# Shaping a nanobody to fit HPr

HPr is the small phosphocarrier protein of the bacterial phosphotransferase system, and our target comes from Eubacteriales. The site spans two helices, a strand and the loops beside them. The binder is a nanobody of 122 residues, numbered sequentially along the chain rather than by an antibody scheme.

Target sequence: MERKVTIVNASGLHARPAGMFVKKASEFKSSVEIEFNGKKINAKSIMGVMSLGLAKGNEIKIIANGEDAQSALDALVALVESGFGE

Starting nanobody: QVQLQESGGGLVQAGGSLRLSCAASGNTSGIFEMGWYRQAPGKEREFVASILYFGSTAYADSVKGRFTISRDNAKNTVYLQMNSLKPEDTAVYYCAVAQFSPRDPDELFTYWGQGTQVTVSS

Predicted structure:
Amino acid sequence: MERKVTIVNASGLHARPAGMFVKKASEFKSSVEIEFNGKKINAKSIMGVMSLGLAKGNEIKIIANGEDAQSALDALVALVESGFGE
Amino acid sequence: QVQLQESGGGLVQAGGSLRLSCAASGNTSGIFEMGWYRQAPGKEREFVASILYFGSTAYADSVKGRFTISRDNAKNTVYLQMNSLKPEDTAVYYCAVAQFSPRDPDELFTYWGQGTQVTVSS
Repeated sequence: MERKVTIVNASGLHARPAGMFVKKASEFKSSVEIEFNGKKINAKSIMGVMSLGLAKGNEIKIIANGEDAQSALDALVALVESGFGE
Repeated sequence: QVQLQESGGGLVQAGGSLRLSCAASGNTSGIFEMGWYRQAPGKEREFVASILYFGSTAYADSVKGRFTISRDNAKNTVYLQMNSLKPEDTAVYYCAVAQFSPRDPDELFTYWGQGTQVTVSS
């Protein structure tokens, strides 16, 4: 199960936004991954997520598998689209 | 405060193996992720691998299938088994940990080791 979403906040997905994203992803039992530029990384890893270098305007794919995968995707897409409070 | 001590670096021929270790000490409760970055001369520091408390892992594409990360939660120690080493793996390898603040759930603390040199000769 997967969703595409575009990063909209000025600072992208580093430091505080990356922490918010990973913490939200970790609330779900499903596995969650981010795919960007042919790289796929565990979305529950702060170090992995920050390594993608995501910036405003980058489109990513969020991939979830498990019993709560739909809820995980809905929450994470909403968080990204909100701009992480920026 | 968390203190990190790396060990296991050195000189090895291409195709060889090394095992890095990093022990965390100090205020280690709440560490949820441990891992490794590396920096080659004249290059930016890059992510290598990380492991979450319960064993979930992440790897950079350049090391997948060659490097294996593991941790011993009782010792607060993370390990990086590096196989099939290439000259391109030559770098200073830094241990890193991530810890969320119990007082501000959005605040992230990261701690870094001093680094251990890995040199892969052709």

All structures and outcomes here are computed predictions, not laboratory measurements. Each mutant is built from the best design so far, called the template, and compared with it.

## CDR1 and CDR3 around the target's Ile46

Which direction does predicted binding move with leucine in place of the nanobody's Glu33? This CDR1 glutamate lies against the target's Ser45, Ile46 and Met47, hydrogen bonding to the serine and to the backbone of the other two. Downward, and the model cannot place the mutant with confidence. Leucine's side chain forms no hydrogen bonds, which probably explains the loss.

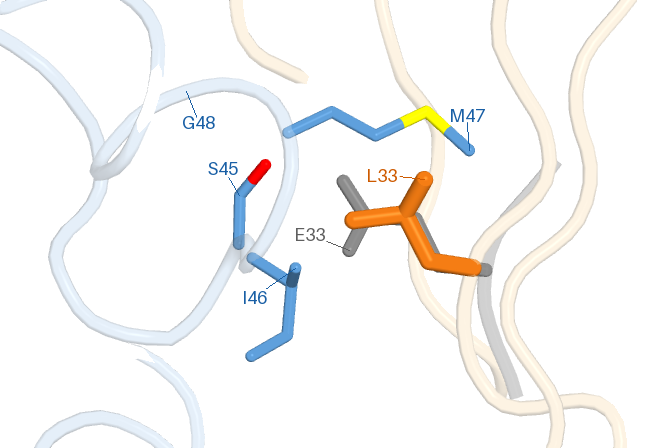
Leucine (orange) in place of Glu33 (gray), laid onto the template's pose beside the target's Ser45, Ile46 and Met47 (blue). Throughout, dashed lines are the polar contacts of just the one model drawn; the description keeps to bonds found in a majority of the models.

In the model, does phenylalanine in place of Leu108, a CDR3 residue resting on the target's Ile46, tighten or loosen the complex? It tightens it. The ring keeps that contact and reaches the target's Ala15, Gly19 and Met50, apparently filling a nonpolar hollow better than leucine. Elsewhere in the binder, Glu107 gains a salt bridge to the target's Arg16, while Phe100 loses its packing. This mutant becomes the template.

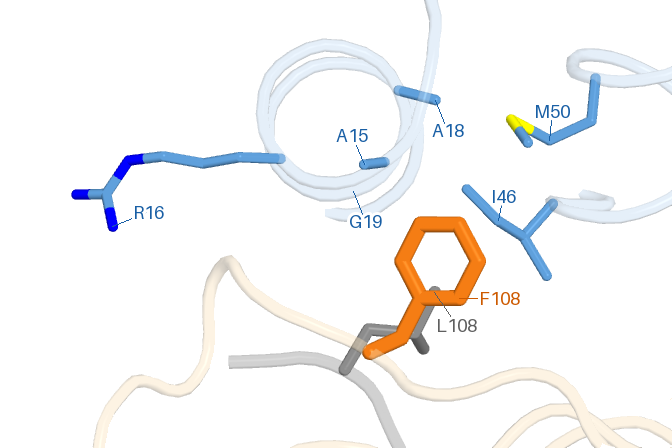
Phenylalanine in place of Leu108, with the target's Ala15, Gly19, Ile46 and Met50.

Is there any binding benefit from glutamine in place of Gly35, a CDR1 residue that just grazes the target's Met47? None. It is a large predicted liability, with no reliable pose. Glycine may leave room for the methionine that a long side chain would take away.

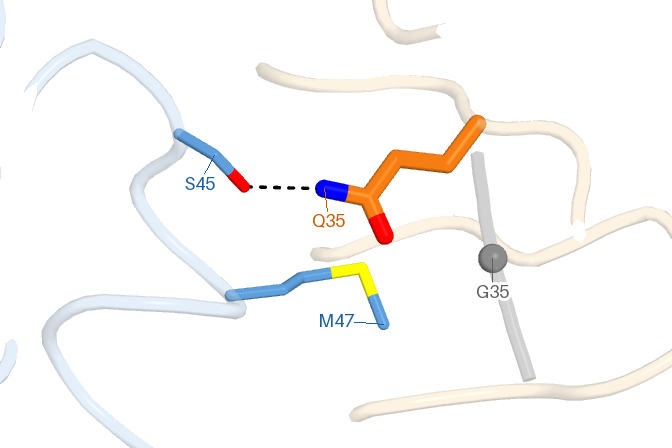
Glutamine in place of Gly35, near the target's Ser45 and Met47.

Which way does modelled binding go with tyrosine in place of Phe32, the CDR1 ring lying on the target's Ile46? Upward. Tyrosine packs against the target's Val22 and Ile46, and hydrogen bonds to Ser26 and the backbone of Lys44. Its hydroxyl seems well suited to the polar edge of this greasy patch. Tyr32 joins Phe108 in the template.

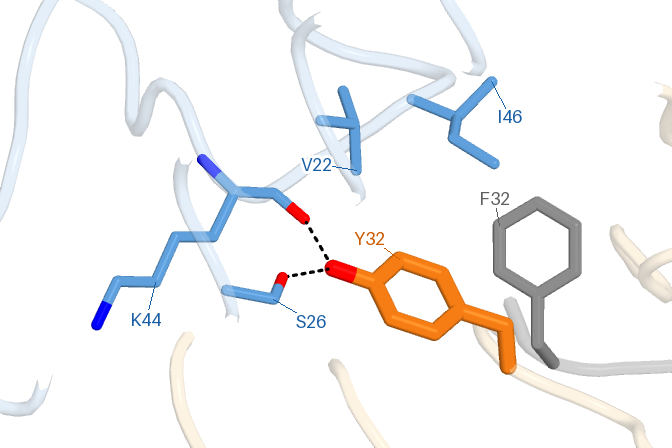
Tyrosine in place of Phe32, with the target's Val22, Ser26, Lys44 and Ile46.

Does asparagine in place of the binder's Glu33, which bonds to the target's Ser45 and the backbone just after it, tighten or loosen the modelled complex? It loosens it greatly, leaving the pose uncertain. Those backbone groups begin a helix, where exposed amides tend to welcome a negative charge. Asparagine is polar, but probably lacks the necessary charge and reach.

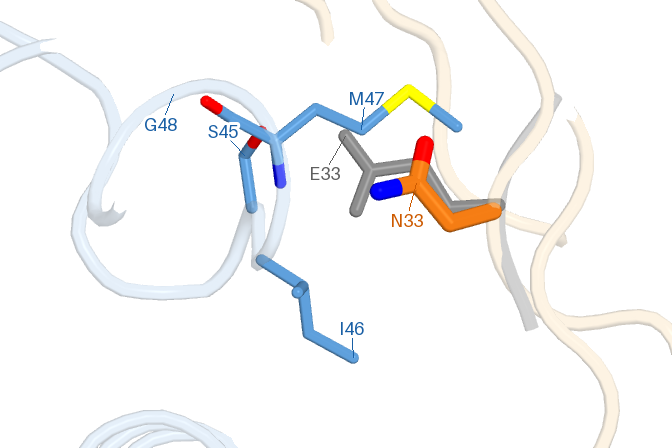
Asparagine in place of Glu33, laid onto the template's pose near the target's Ser45, Ile46 and Met47.

## Around the target's Met47 and its neighbors

Does binding benefit from phenylalanine in place of Ala96, a CDR3 residue in faint contact with the target's Met47? No, it is a predicted liability. The ring does pack on the methionine, and the binder's Ala98, Phe100 and Trp112 gain contacts too. But the framework's Phe47 loses the target's Met47, Gly48 and Ser51, suggesting that the added bulk pushes that side of the interface apart.

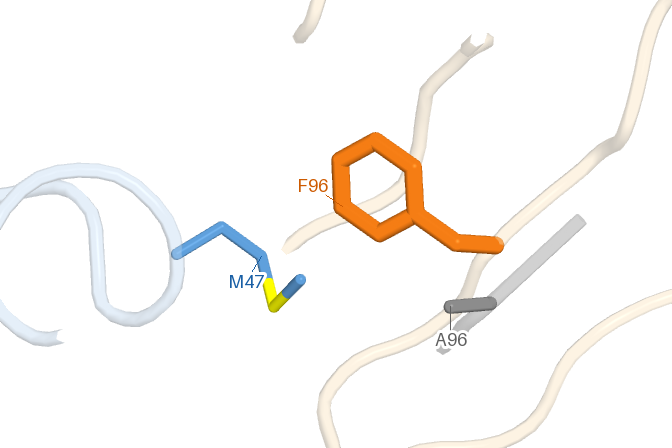
Phenylalanine in place of Ala96, beside the target's Met47.

Where does predicted binding head with threonine in place of the binder's Glu33, the hydrogen-bond partner of the target's Ser45, Ile46 and Met47? Steeply downward, with no trustworthy pose. A short, neutral hydroxyl side chain presumably cannot span the groups that the carboxylate holds.

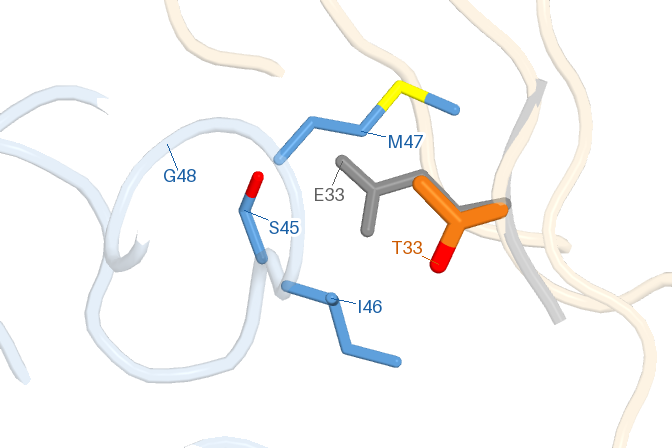
Threonine in place of Glu33, laid onto the template's pose by the target's Ser45, Ile46 and Met47.

Is the modelled complex tighter or looser with glycine in place of Ala98, which brushes the target's Ile46 and Met47 from CDR3? Much looser. Only a faint touch on Met47 remains. The binder's Ser56 loses its hydrogen bond to the target's Asn42, though Phe100 gains contact with the target's Gly19. These changes hardly explain so large a drop; glycine may make the base of the loop too flexible.

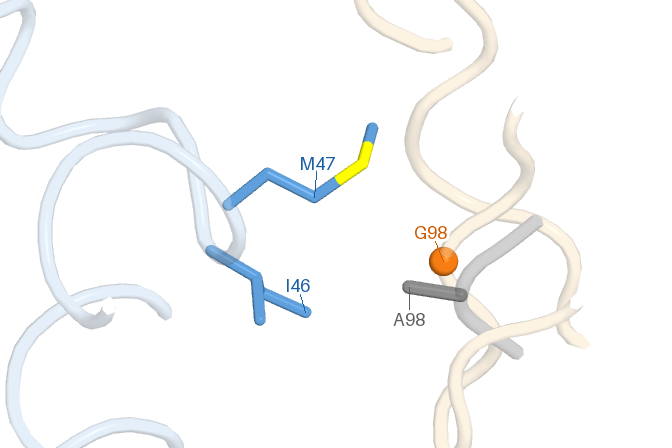
Glycine in place of Ala98, with the target's Ile46 and Met47.

With Tyr32 and Phe108 now in the template, is there any benefit from leucine in place of Glu33, still bonded to the target's Ser45 and the adjoining backbone? None. The predicted penalty is large, and the model settles on no dependable pose. Better contacts nearby apparently cannot make up for the missing carboxylate.

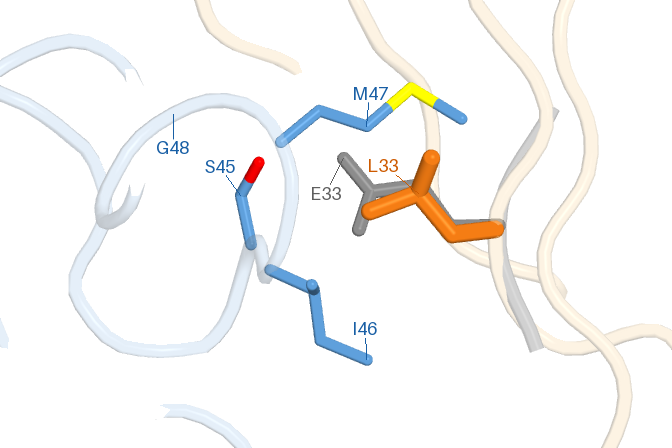
Leucine in place of Glu33, laid onto the pose of the template carrying Tyr32 and Phe108, near the target's Ser45, Ile46 and Met47.

Which direction does computed binding take with glutamine in place of the binder's Tyr32, which packs on the target's Val22 and Ile46 and bonds to Ser26 and the Lys44 backbone? Downward. Glutamine makes no lasting contact, and the binder's Phe108 slips off the target's Gly19. Polarity alone seems insufficient without a ring to supply packing and position the polar group.

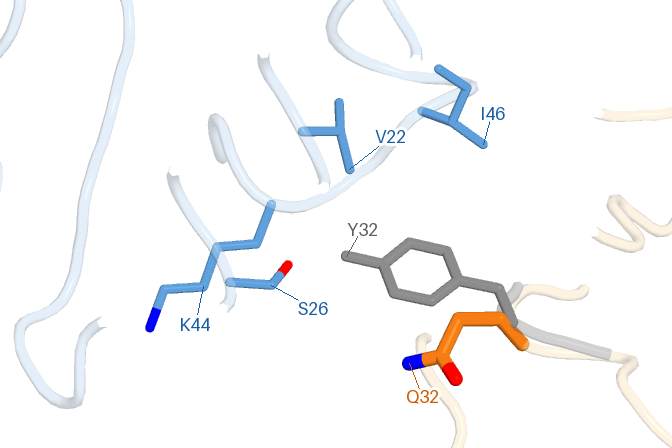
Glutamine in place of Tyr32, with the target's Val22, Ser26, Lys44 and Ile46.

## CDR2 along the target's Ile41 to Lys44

In the model, does tyrosine in place of Leu52, the CDR2 residue against the target's Lys44, tighten or loosen the complex? It loosens it. Tyrosine packs on the target's Lys44 and Ser45 and bonds to Asn42, while the binder's Ala98 and Phe108 add contacts. However, the binder's Ser56 and Thr57 both lose their bonds to Asn42, and its Phe47 leaves the target's Ser51. The ring probably displaces more than it contributes.

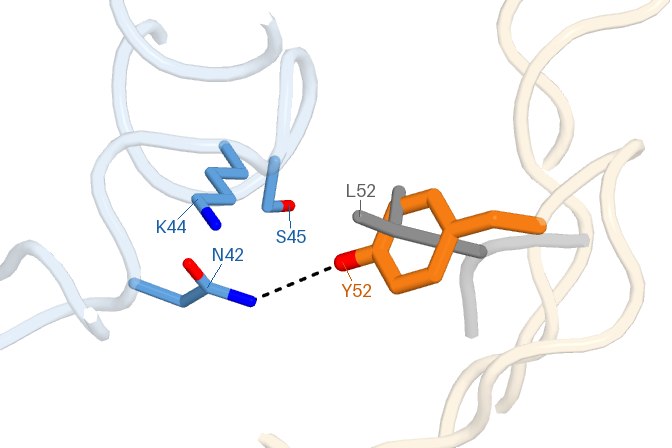
Tyrosine in place of Leu52, with the target's Asn42, Lys44 and Ser45.

Does binding gain anything from glutamate in place of that same Leu52, again resting on the target's Lys44? Yes, there is a predicted benefit. Glutamate only skims the lysine, while the binder's Glu33 regains packing on the target's Ile46. A negative charge near a lysine could help, but no salt bridge appears, so the contacts leave the gain largely unexplained. Glu52 is carried into the template.

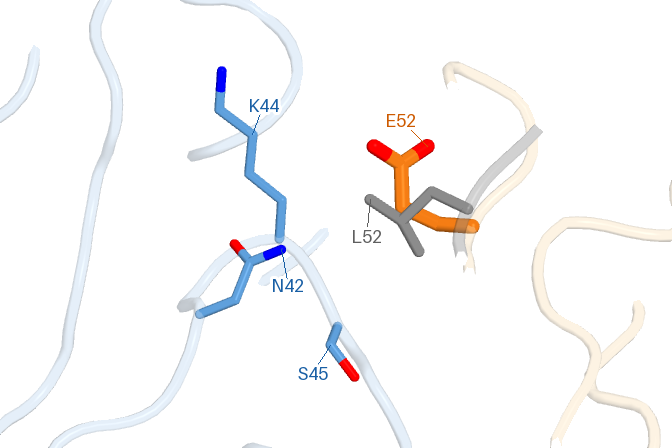
Glutamate in place of Leu52, with the target's Asn42, Lys44 and Ser45.

Which way does predicted binding move with serine in place of Ala58, which packs on the target's Ile41 from CDR2? Downward. Serine trades that contact for a hydrogen bond to the target's Asn42. The binder's Ala98 gains packing on the target's Ile46, but its Glu33 and Phe47 lose some, and its Tyr32 lets go of the target's Ser26. The new bond may draw the nanobody into a poorer fit.

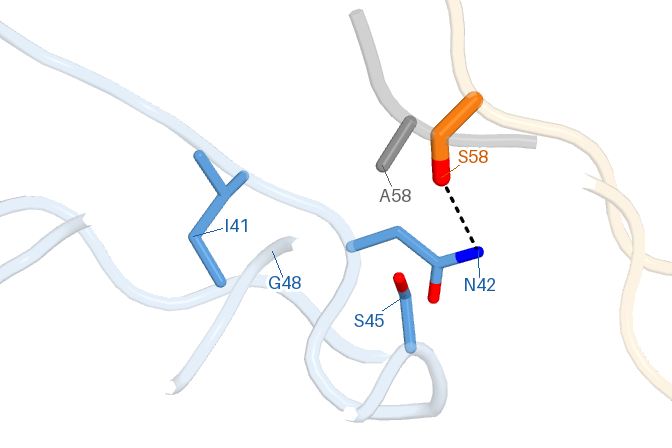
Serine in place of Ala58, near the target's Ile41 and Asn42.

## CDR3 and CDR1 across the two helices

Does glutamate in place of Asp104, a CDR3 salt-bridge partner of the target's Arg16, tighten or loosen the modelled complex? Neither; it is essentially unchanged. Glutamate makes the same bridge, so the flexible arginine seems to accommodate either length. The template keeps aspartate.

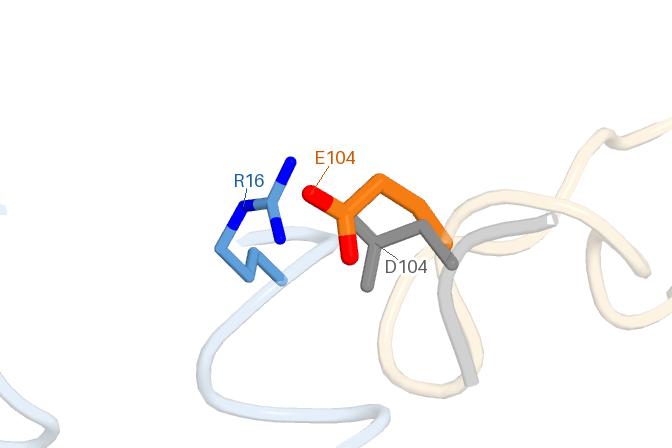
Glutamate in place of Asp104, beside the target's Arg16.

Is there any benefit from phenylalanine in place of the binder's Tyr32, with its packing on the target's Val22 and Ile46 and its bonds to Ser26 and the Lys44 backbone? None; the reversal is a predicted liability. The ring's packing survives, but both hydrogen bonds go, which points to the hydroxyl as tyrosine's advantage. The binder's Asp106 gains a salt bridge to the target's Lys23, and its Ala96 loses packing on the target's Met47.

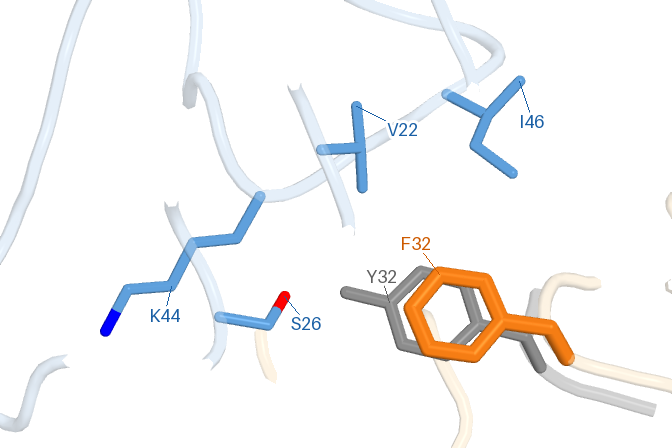
Phenylalanine in place of Tyr32, with the target's Val22, Ser26, Lys44 and Ile46.

Which direction does modelled binding move with valine in place of the binder's Ala98, lightly touching the target's Ile46 and Met47? Nowhere; it stays about flat. Valine packs more fully on both, yet earns nothing for it. Taken with the glycine mutant, this suggests that a side chain is needed here but a methyl group is enough. Alanine stays.

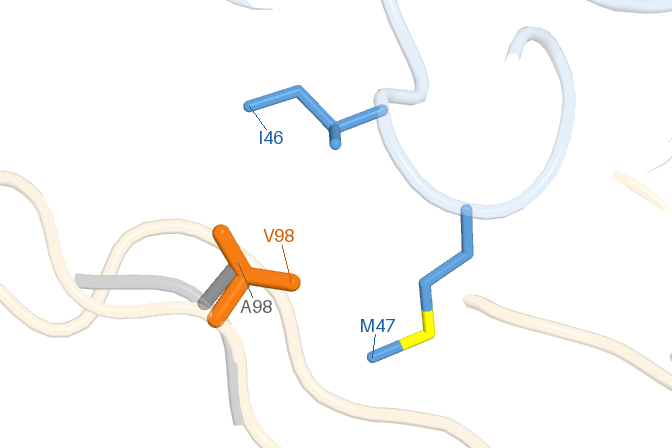
Valine in place of Ala98, with the target's Ile46 and Met47.

In the model, does tyrosine in place of the binder's Glu33, which packs on and bonds to the target's Ser45, Ile46 and Met47, tighten or loosen the complex? It loosens it sharply, and the pose becomes doubtful. Tyrosine is bulky and, like leucine, asparagine and threonine, lacks the carboxylate that this helix end appears to favor.

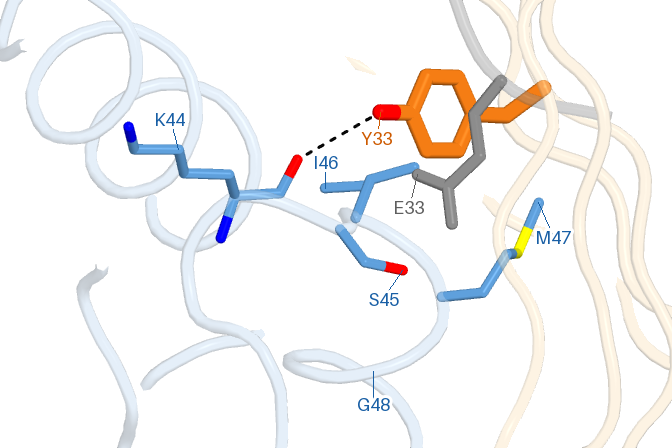
Tyrosine in place of Glu33, laid onto the template's pose near the target's Ser45, Ile46 and Met47.

Does binding benefit from arginine in place of Gln99, a CDR3 residue with no regular target contact? The prediction shows no benefit and no harm. Arginine finds no steady partner either, which probably explains the indifference. The template keeps glutamine.

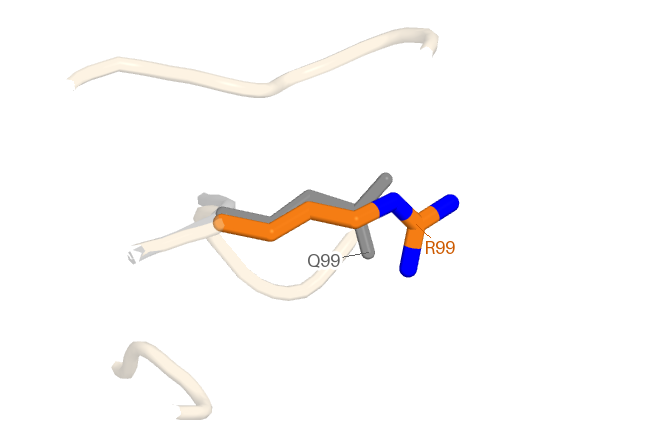
Arginine in place of Gln99, with no target residue near enough to be drawn.

## What HPr wants from a binder

The best design carries three mutations: tyrosine in place of Phe32, glutamate in place of Leu52 and phenylalanine in place of Leu108. It is predicted to bind far better than the starting nanobody, and its interface is modelled with confidence.

Final nanobody: QVQLQESGGGLVQAGGSLRLSCAASGNTSGIYEMGWYRQAPGKEREFVASIEYFGSTAYADSVKGRFTISRDNAKNTVYLQMNSLKPEDTAVYYCAVAQFSPRDPDEFFTYWGQGTQVTVSS

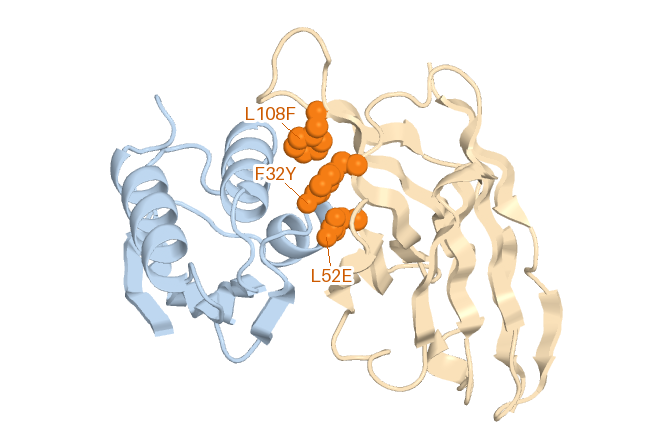
The final complex, with HPr in pale blue, the nanobody in pale orange and the side chains that differ from the start as orange spheres.

Above all, the predictions favor glutamate at binder position 33, meeting the target's Ser45 and the backbone of Ile46 and Met47. Every replacement tried does worse. They also favor rings around the target's Ile46: phenylalanine at binder position 108 for the nonpolar hollow, and tyrosine at 32, where both ring and hydroxyl appear to count.

Around the target's Met47, the modelled fit uses the binder's Tyr37, Phe47 and Ser50 and prefers small neighbors: glycine at 35, alanine at 96, and alanine or valine at 98. In CDR2, it favors glutamate at 52 and alanine at 58, with Ser56 and Thr57 bonded to the target's Asn42. Either acidic residue serves at binder position 104, opposite the target's Arg16.

The predictions argue against crowding the target's Met47, stripping binder position 98 down to glycine, and adding a bulky ring or a new hydrogen bond in CDR2 at the expense of contacts already in place.